Mutating a nanobody against LSm3

The target is the U6 snRNA-associated Sm-like protein LSm3 from Sordariomycetes.

Target sequence: MADAGEEPHHVSEPLDLVRLLLNEVVFVKLRGDRELKGKLHAYDSHCNLVLGEVEETIYTVDEDDDDDELKTISRKSEMLFVRGDSVVLISPGVPF

Starting nanobody (numbered sequentially along the chain, like the target): QVQLVESGGGLVQAEGSLRLSCLVSGDVSFTYILGWYRQAPGKQREFVARIRHDDDIKYADSVRGRFTISKDNSKKTLYLQMGSLQPEDTAVYYCRLNQSGSYWGQGTQVTVSS

All the structures and binding effects described here came from computer prediction, and none was measured in a lab.

The first design made T31S in CDR1. The threonine had hydrogen bonded to target E35 and packed against target Y59 and L70. The variant's predicted interaction lost strength against the starting nanobody, and the mutation was dropped. It had no reliable pose to inspect. Serine keeps the hydroxyl but lacks the methyl, so that bit of packing may have mattered in this arrangement.

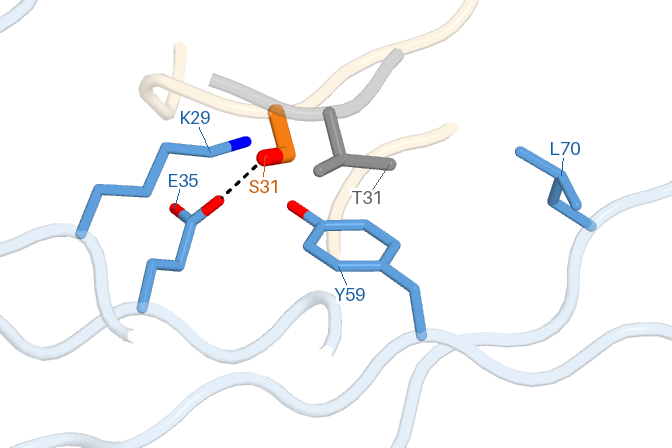
T31S near target K29, E35, Y59 and L70, with the old side chain gray, the new one orange and target residues blue. Throughout, dashed lines are the polar contacts of just the one model drawn; the discussion ignores those that don't recur across predictions.

Next came R50K in CDR2, where the arginine formed a salt bridge with target D68. So here's the deal with this variant: it was predicted to bind worse than the start. Its placement was uncertain. Lysine keeps the charge, but perhaps could not reproduce arginine's reach and hydrogen bonding geometry toward D68.

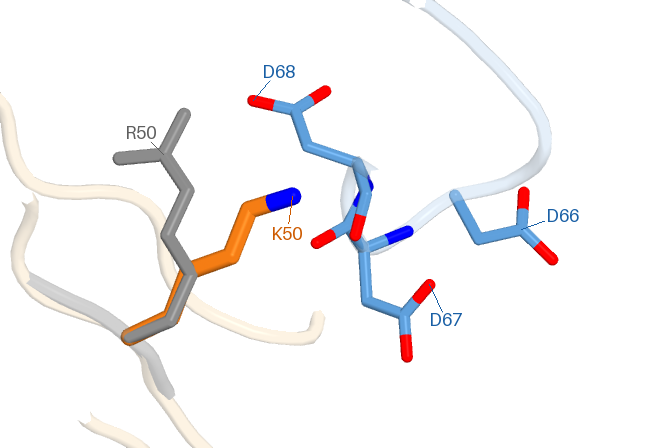
R50K laid onto the earlier pose, near target D66, D67 and D68.

The third design combined Y32R and L34D in CDR1 with N98E in CDR3. Y32 had only grazed target L70 and F96, L34 packed on F96, and N98 lay against target L70 and hydrogen bonded to its backbone. Flag on this trio: a predicted affinity loss, so the start stayed in place. No convincing complex emerged. Putting charges beside a phenylalanine ring could be costly, but this design alone could not assign the blame.

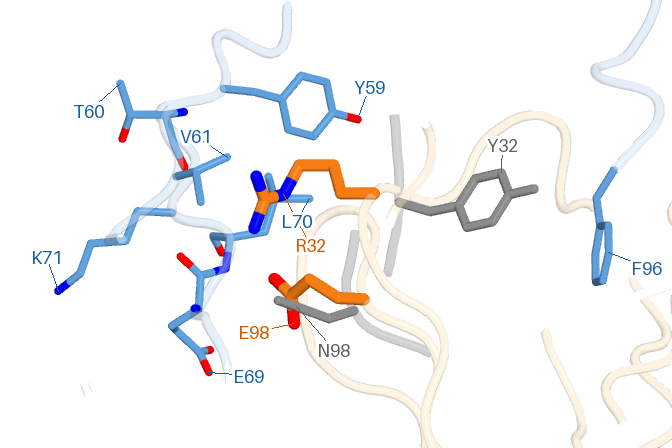
Y32R and N98E laid onto the earlier pose, with target Y59, E69, L70, K71 and F96 among the residues drawn.

I33L changed a CDR1 isoleucine that rested against target D68. The modelled interaction was weaker than the starting one, and the variant could not be placed with confidence. Leucine moves the side chain's branch one carbon outward, which might have disturbed the local fit, though the original contact explained little.

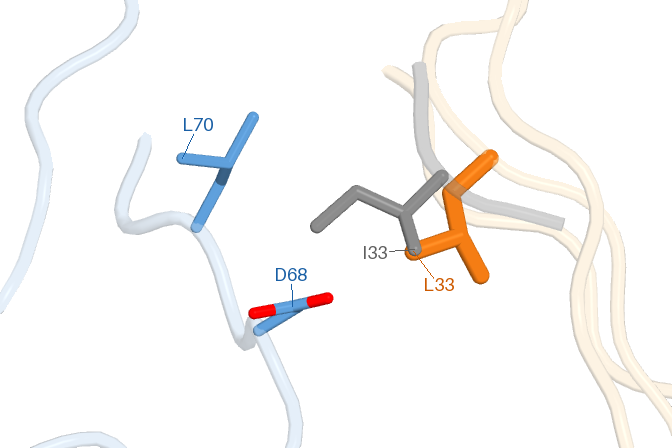
I33L beside target D68 and L70.

N98E was then tried alone, replacing the CDR3 asparagine that packed on target L70 and bonded to its backbone. Here's how it went: the variant was predicted to bind far better, and became the best design so far. The pose shifted. E98 packed on target K71 and T72 and hydrogen bonded to both the backbone and side chain of T72. In CDR1, F30 picked up target K37 and T31 picked up target F27 and T57, while D27 lost its contacts with F27 and K37. The longer side chain probably favored a new seating along this target strand. The result also suggested that Y32R, L34D or both had sunk the earlier trio.

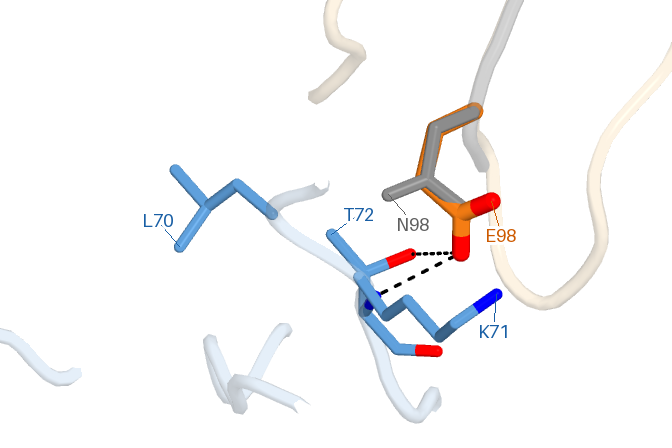
N98E with the old binder laid onto the new pose, near target L70, K71 and T72.

I33L was tried again on top of N98E, where the isoleucine now packed on target Y59, L70 and T72. Flag on I33L: a large predicted affinity loss against the best design so far. There was no trustworthy pose. With those neighbors, and the rest of the binder as it then stood, the exact shape of the side chain apparently mattered.

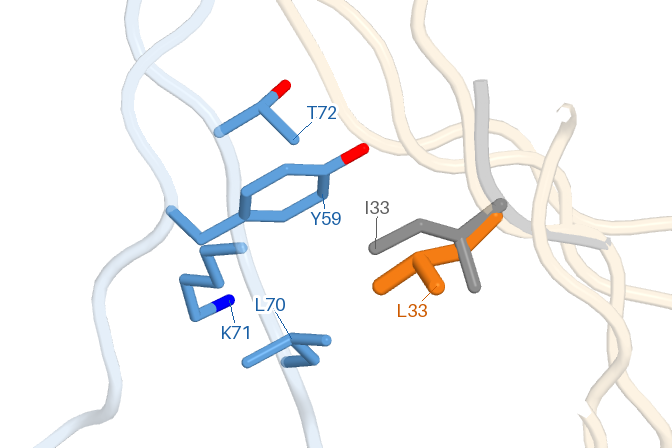
I33L laid onto the earlier pose, among target Y59, L70, K71 and T72.

K58W replaced a CDR2 lysine that by now only brushed target D68. The variant's predicted interaction kept about the strength of the best design so far, and it was not carried forward. The tryptophan made only a glancing contact with target D67, while binder R50 gained packing on target L70. Neither side chain at 58 was doing much here, which likely explained the indifference.

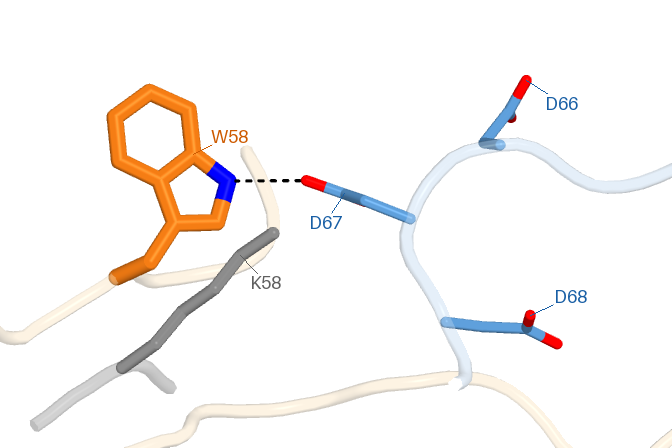
K58W next to target D66, D67 and D68.

S100M altered a CDR3 serine that hydrogen bonded through its backbone to target T72 and also bonded to the backbone of target S74. The deal with this one was that it was expected to bind far worse, so the serine stayed. The variant had no dependable pose. Methionine lacks the hydroxyl and needs more room, and either could have upset the close approach of CDR3 to the target strand.

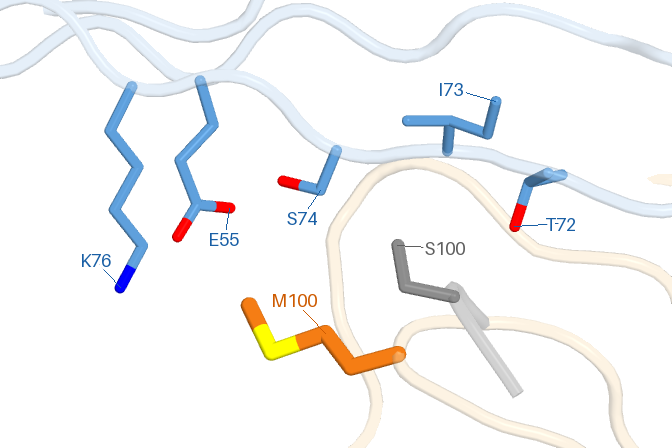
S100M laid onto the earlier pose, near target E55, T72, I73, S74 and K76.

R96W, also in CDR3, removed an arginine that packed on target E69 and hydrogen bonded to the backbone of target L70, while sitting near the like charge of target K71. Flag on R96W: computed affinity fell, and the mutation was dropped. Tryptophan made only faint contact with L70, although binder K58 gained a salt bridge to target D67. Losing the arginine's contacts seemingly cost more than was gained by relieving any repulsion.

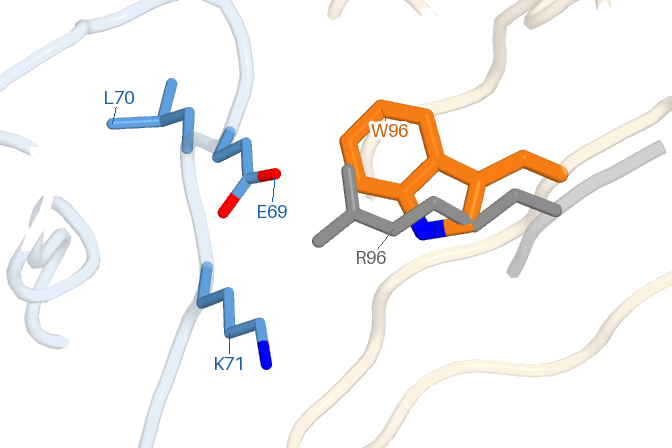
R96W beside target E69, L70 and K71.

T31S returned in the N98E background, where the threonine packed on target F27 and T57 and hydrogen bonded to T57. The predicted interaction gained strength, and N98E plus T31S became the best design so far. Serine kept the packing on T57 and hydrogen bonded to target E35. In CDR2, R52 gained packing on target L70 and H53 on E35, while E98 lost its packing on target T72. The smaller residue may have let both loops settle toward E35. The same mutation had hurt at the start, when position 31 had different neighbors.

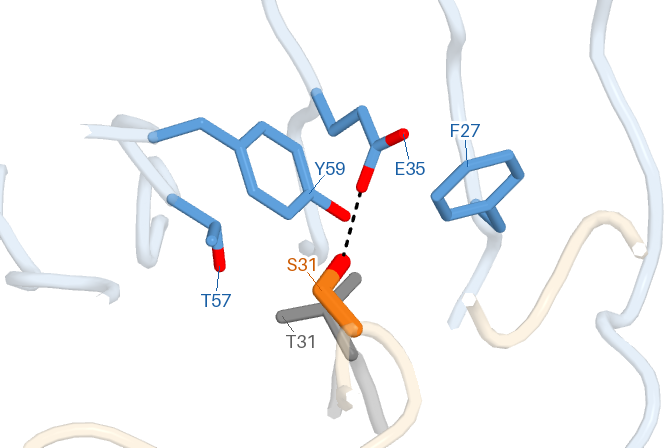
T31S among target F27, E35, T57 and Y59.

The next design combined S31K in CDR1, D54S in CDR2 and S102K in CDR3. S31 had its bond to target E35 and packing on T57, D54 formed a salt bridge with target K29 while lying near E35, and S102 scarcely reached target E69. So here's the deal: this variant was predicted to bind far worse, and none of the three was kept. Its pose was unresolved. Crowding at 31 and the loss of the K29 salt bridge were both plausible causes, but the effects could not be separated.

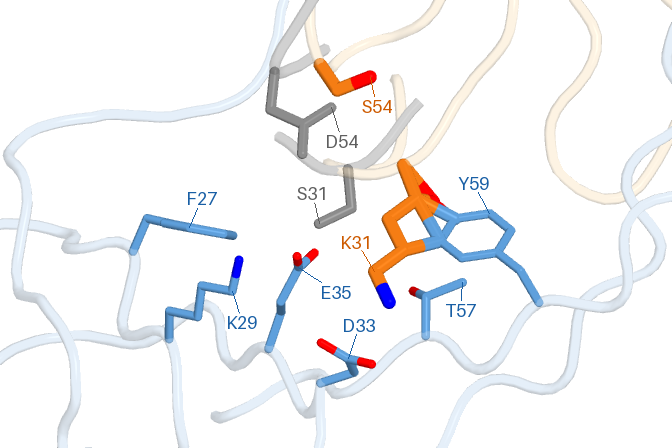
S31K and D54S near target F27, K29, D33, E35, T57 and Y59.

R52Y replaced a CDR2 arginine that formed salt bridges with target D33 and E35 and packed on target Y59 and L70, with the like charge of target K29 nearby. Flag on R52Y: a steep predicted drop in affinity, so the arginine stayed. Tyrosine preserved the packing but not the salt bridges. Binder I33 also lost target T72, and binder R45 and R96 lost contacts with target E69. A stiff, neutral ring probably suited this spot less well than a long, flexible, positive side chain.

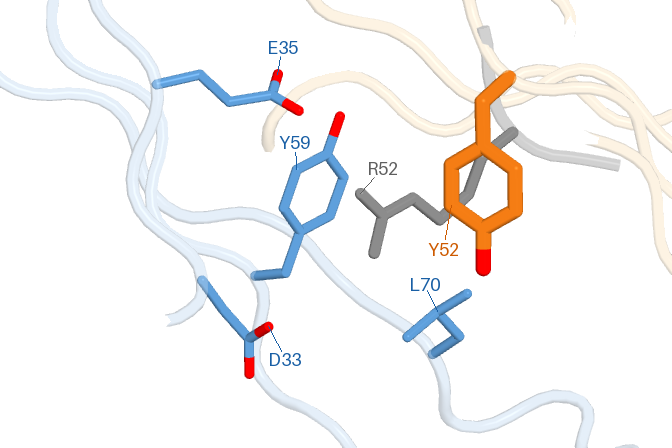
R52Y near target D33, E35, Y59 and L70.

S31D changed only the CDR1 serine that bonded to target E35 and packed on T57. The modelled interaction was far weaker than that of the best design so far, and no credible pose was found. Aspartate would put a negative charge beside E35 in place of a hydrogen bond donor, a likely source of repulsion.

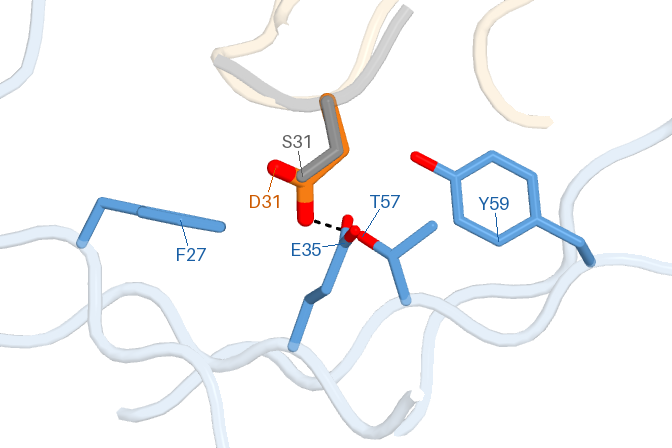
S31D among target F27, E35, T57 and Y59.

I33L, R50K and K58W were then made together. In the best design so far, I33 packed on target Y59, L70, K71 and T72, R50 just skimmed L70, and K58 had a salt bridge with target D68. Here's how the combination fared: it was predicted to bind better, and all three were carried forward alongside T31S and N98E. L33 kept the same four neighbors. K50 packed on target E69, formed a salt bridge with it and hydrogen bonded to the backbone of L70, while W58 packed on L70. Binder Y37 gained a hydrogen bond to E69, and F30 and F47 gained packing on target V94 and D67 respectively. Binder R45 and R52 lost their salt bridges.

None of these mutations had helped alone in earlier backgrounds. They may have worked together around target E69 and L70, or benefited from the changes already made, and this design did not show which deserved credit.

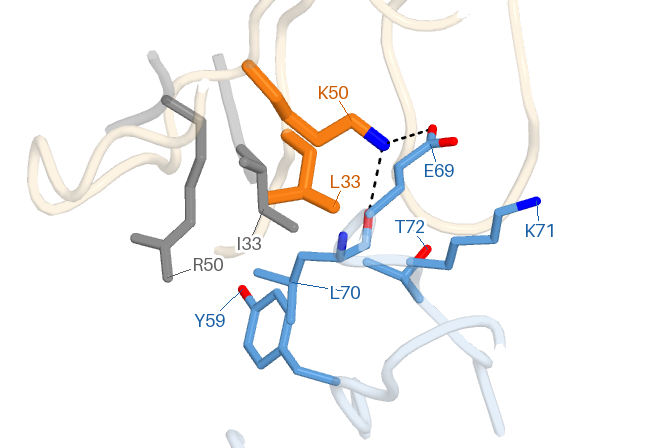
I33L and R50K with target Y59, E69, L70, K71 and T72.

K50R put arginine back in place of the CDR2 lysine that engaged target E69 and the L70 backbone. Flag on K50R: a predicted loss of affinity, so lysine was retained. Arginine only packed on L70. Binder R45 and R96 picked up contacts with E69, but L33 lost target K71 and T72, and F30 lost target V94. Lysine's compact tip apparently fitted this site better, whereas arginine had been preferred when position 50 faced target D68.

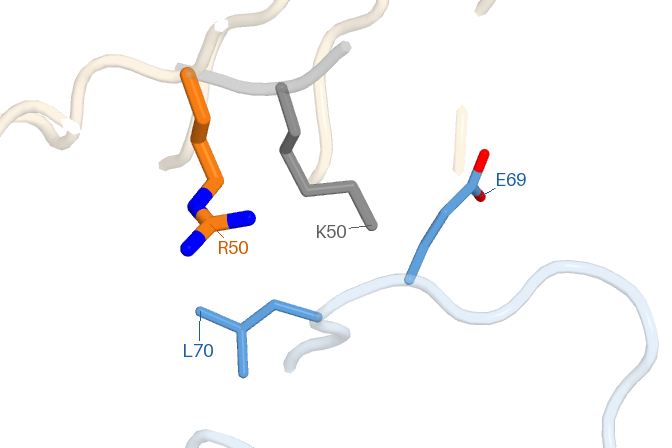
K50R beside target E69 and L70.

R52I replaced the CDR2 arginine, which now packed on target Y59 and sat near target K29. The variant's predicted interaction lost a great deal of strength, and the mutation was dropped. It gave no reliable pose. The arginine had no salt bridge left to lose, so its contacts did not explain the size of the effect. Since tyrosine had also done badly, its flexibility or its charge near an acidic surface may have mattered.

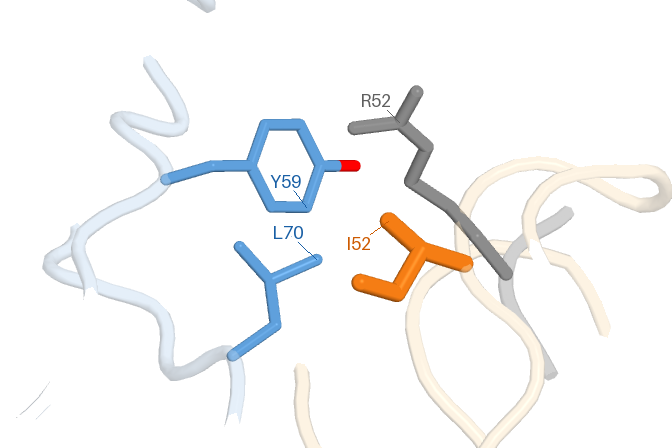
R52I laid onto the earlier pose, near target Y59 and L70.

The best design overall carried T31S, I33L, R50K, K58W and N98E. It had a confidently modelled interface and was predicted to bind far better than the start.

Final sequence: QVQLVESGGGLVQAEGSLRLSCLVSGDVSFSYLLGWYRQAPGKQREFVAKIRHDDDIWYADSVRGRFTISKDNSKKTLYLQMGSLQPEDTAVYYCRLEQSGSYWGQGTQVTVSS

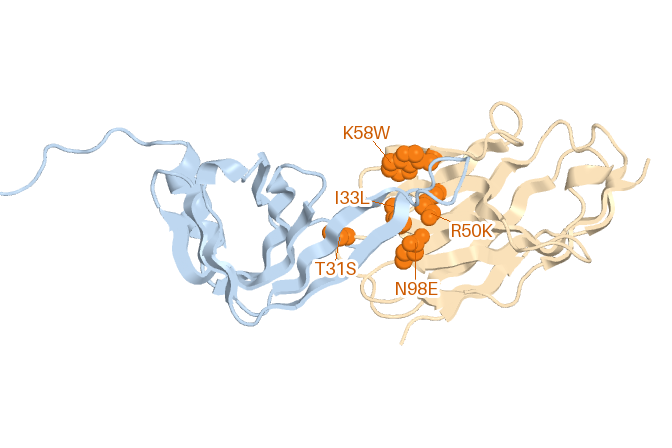
The whole final complex, with the target pale blue, the binder pale orange and side chains that differ from the start as orange spheres.

The predictions favored a binder that met target E69 with K50, R96 and the Y37 hydroxyl, and covered the area around target Y59 and L70 with L33 and W58. Near target E35 they favored a small hydroxyl side chain at 31, joined by H53, with arginine kept at 52. Binder F30 packed on target F27, K37 and V94, and binder V24, V28, Y32 and L34 helped surround target F96, though none of these was tested alone. In CDR3, the models preferred serine at 100 and glutamate at 98, which gave the largest step forward even though it ended up near the like charge of target E69.

The predictions argued against an acid at 31, tyrosine or isoleucine at 52, tryptophan at 96, methionine at 100 and, less certainly, charges at 32 and 34. Preferences at 31, 33 and 50 reversed as the surrounding design changed, so they are best applied together in this pose.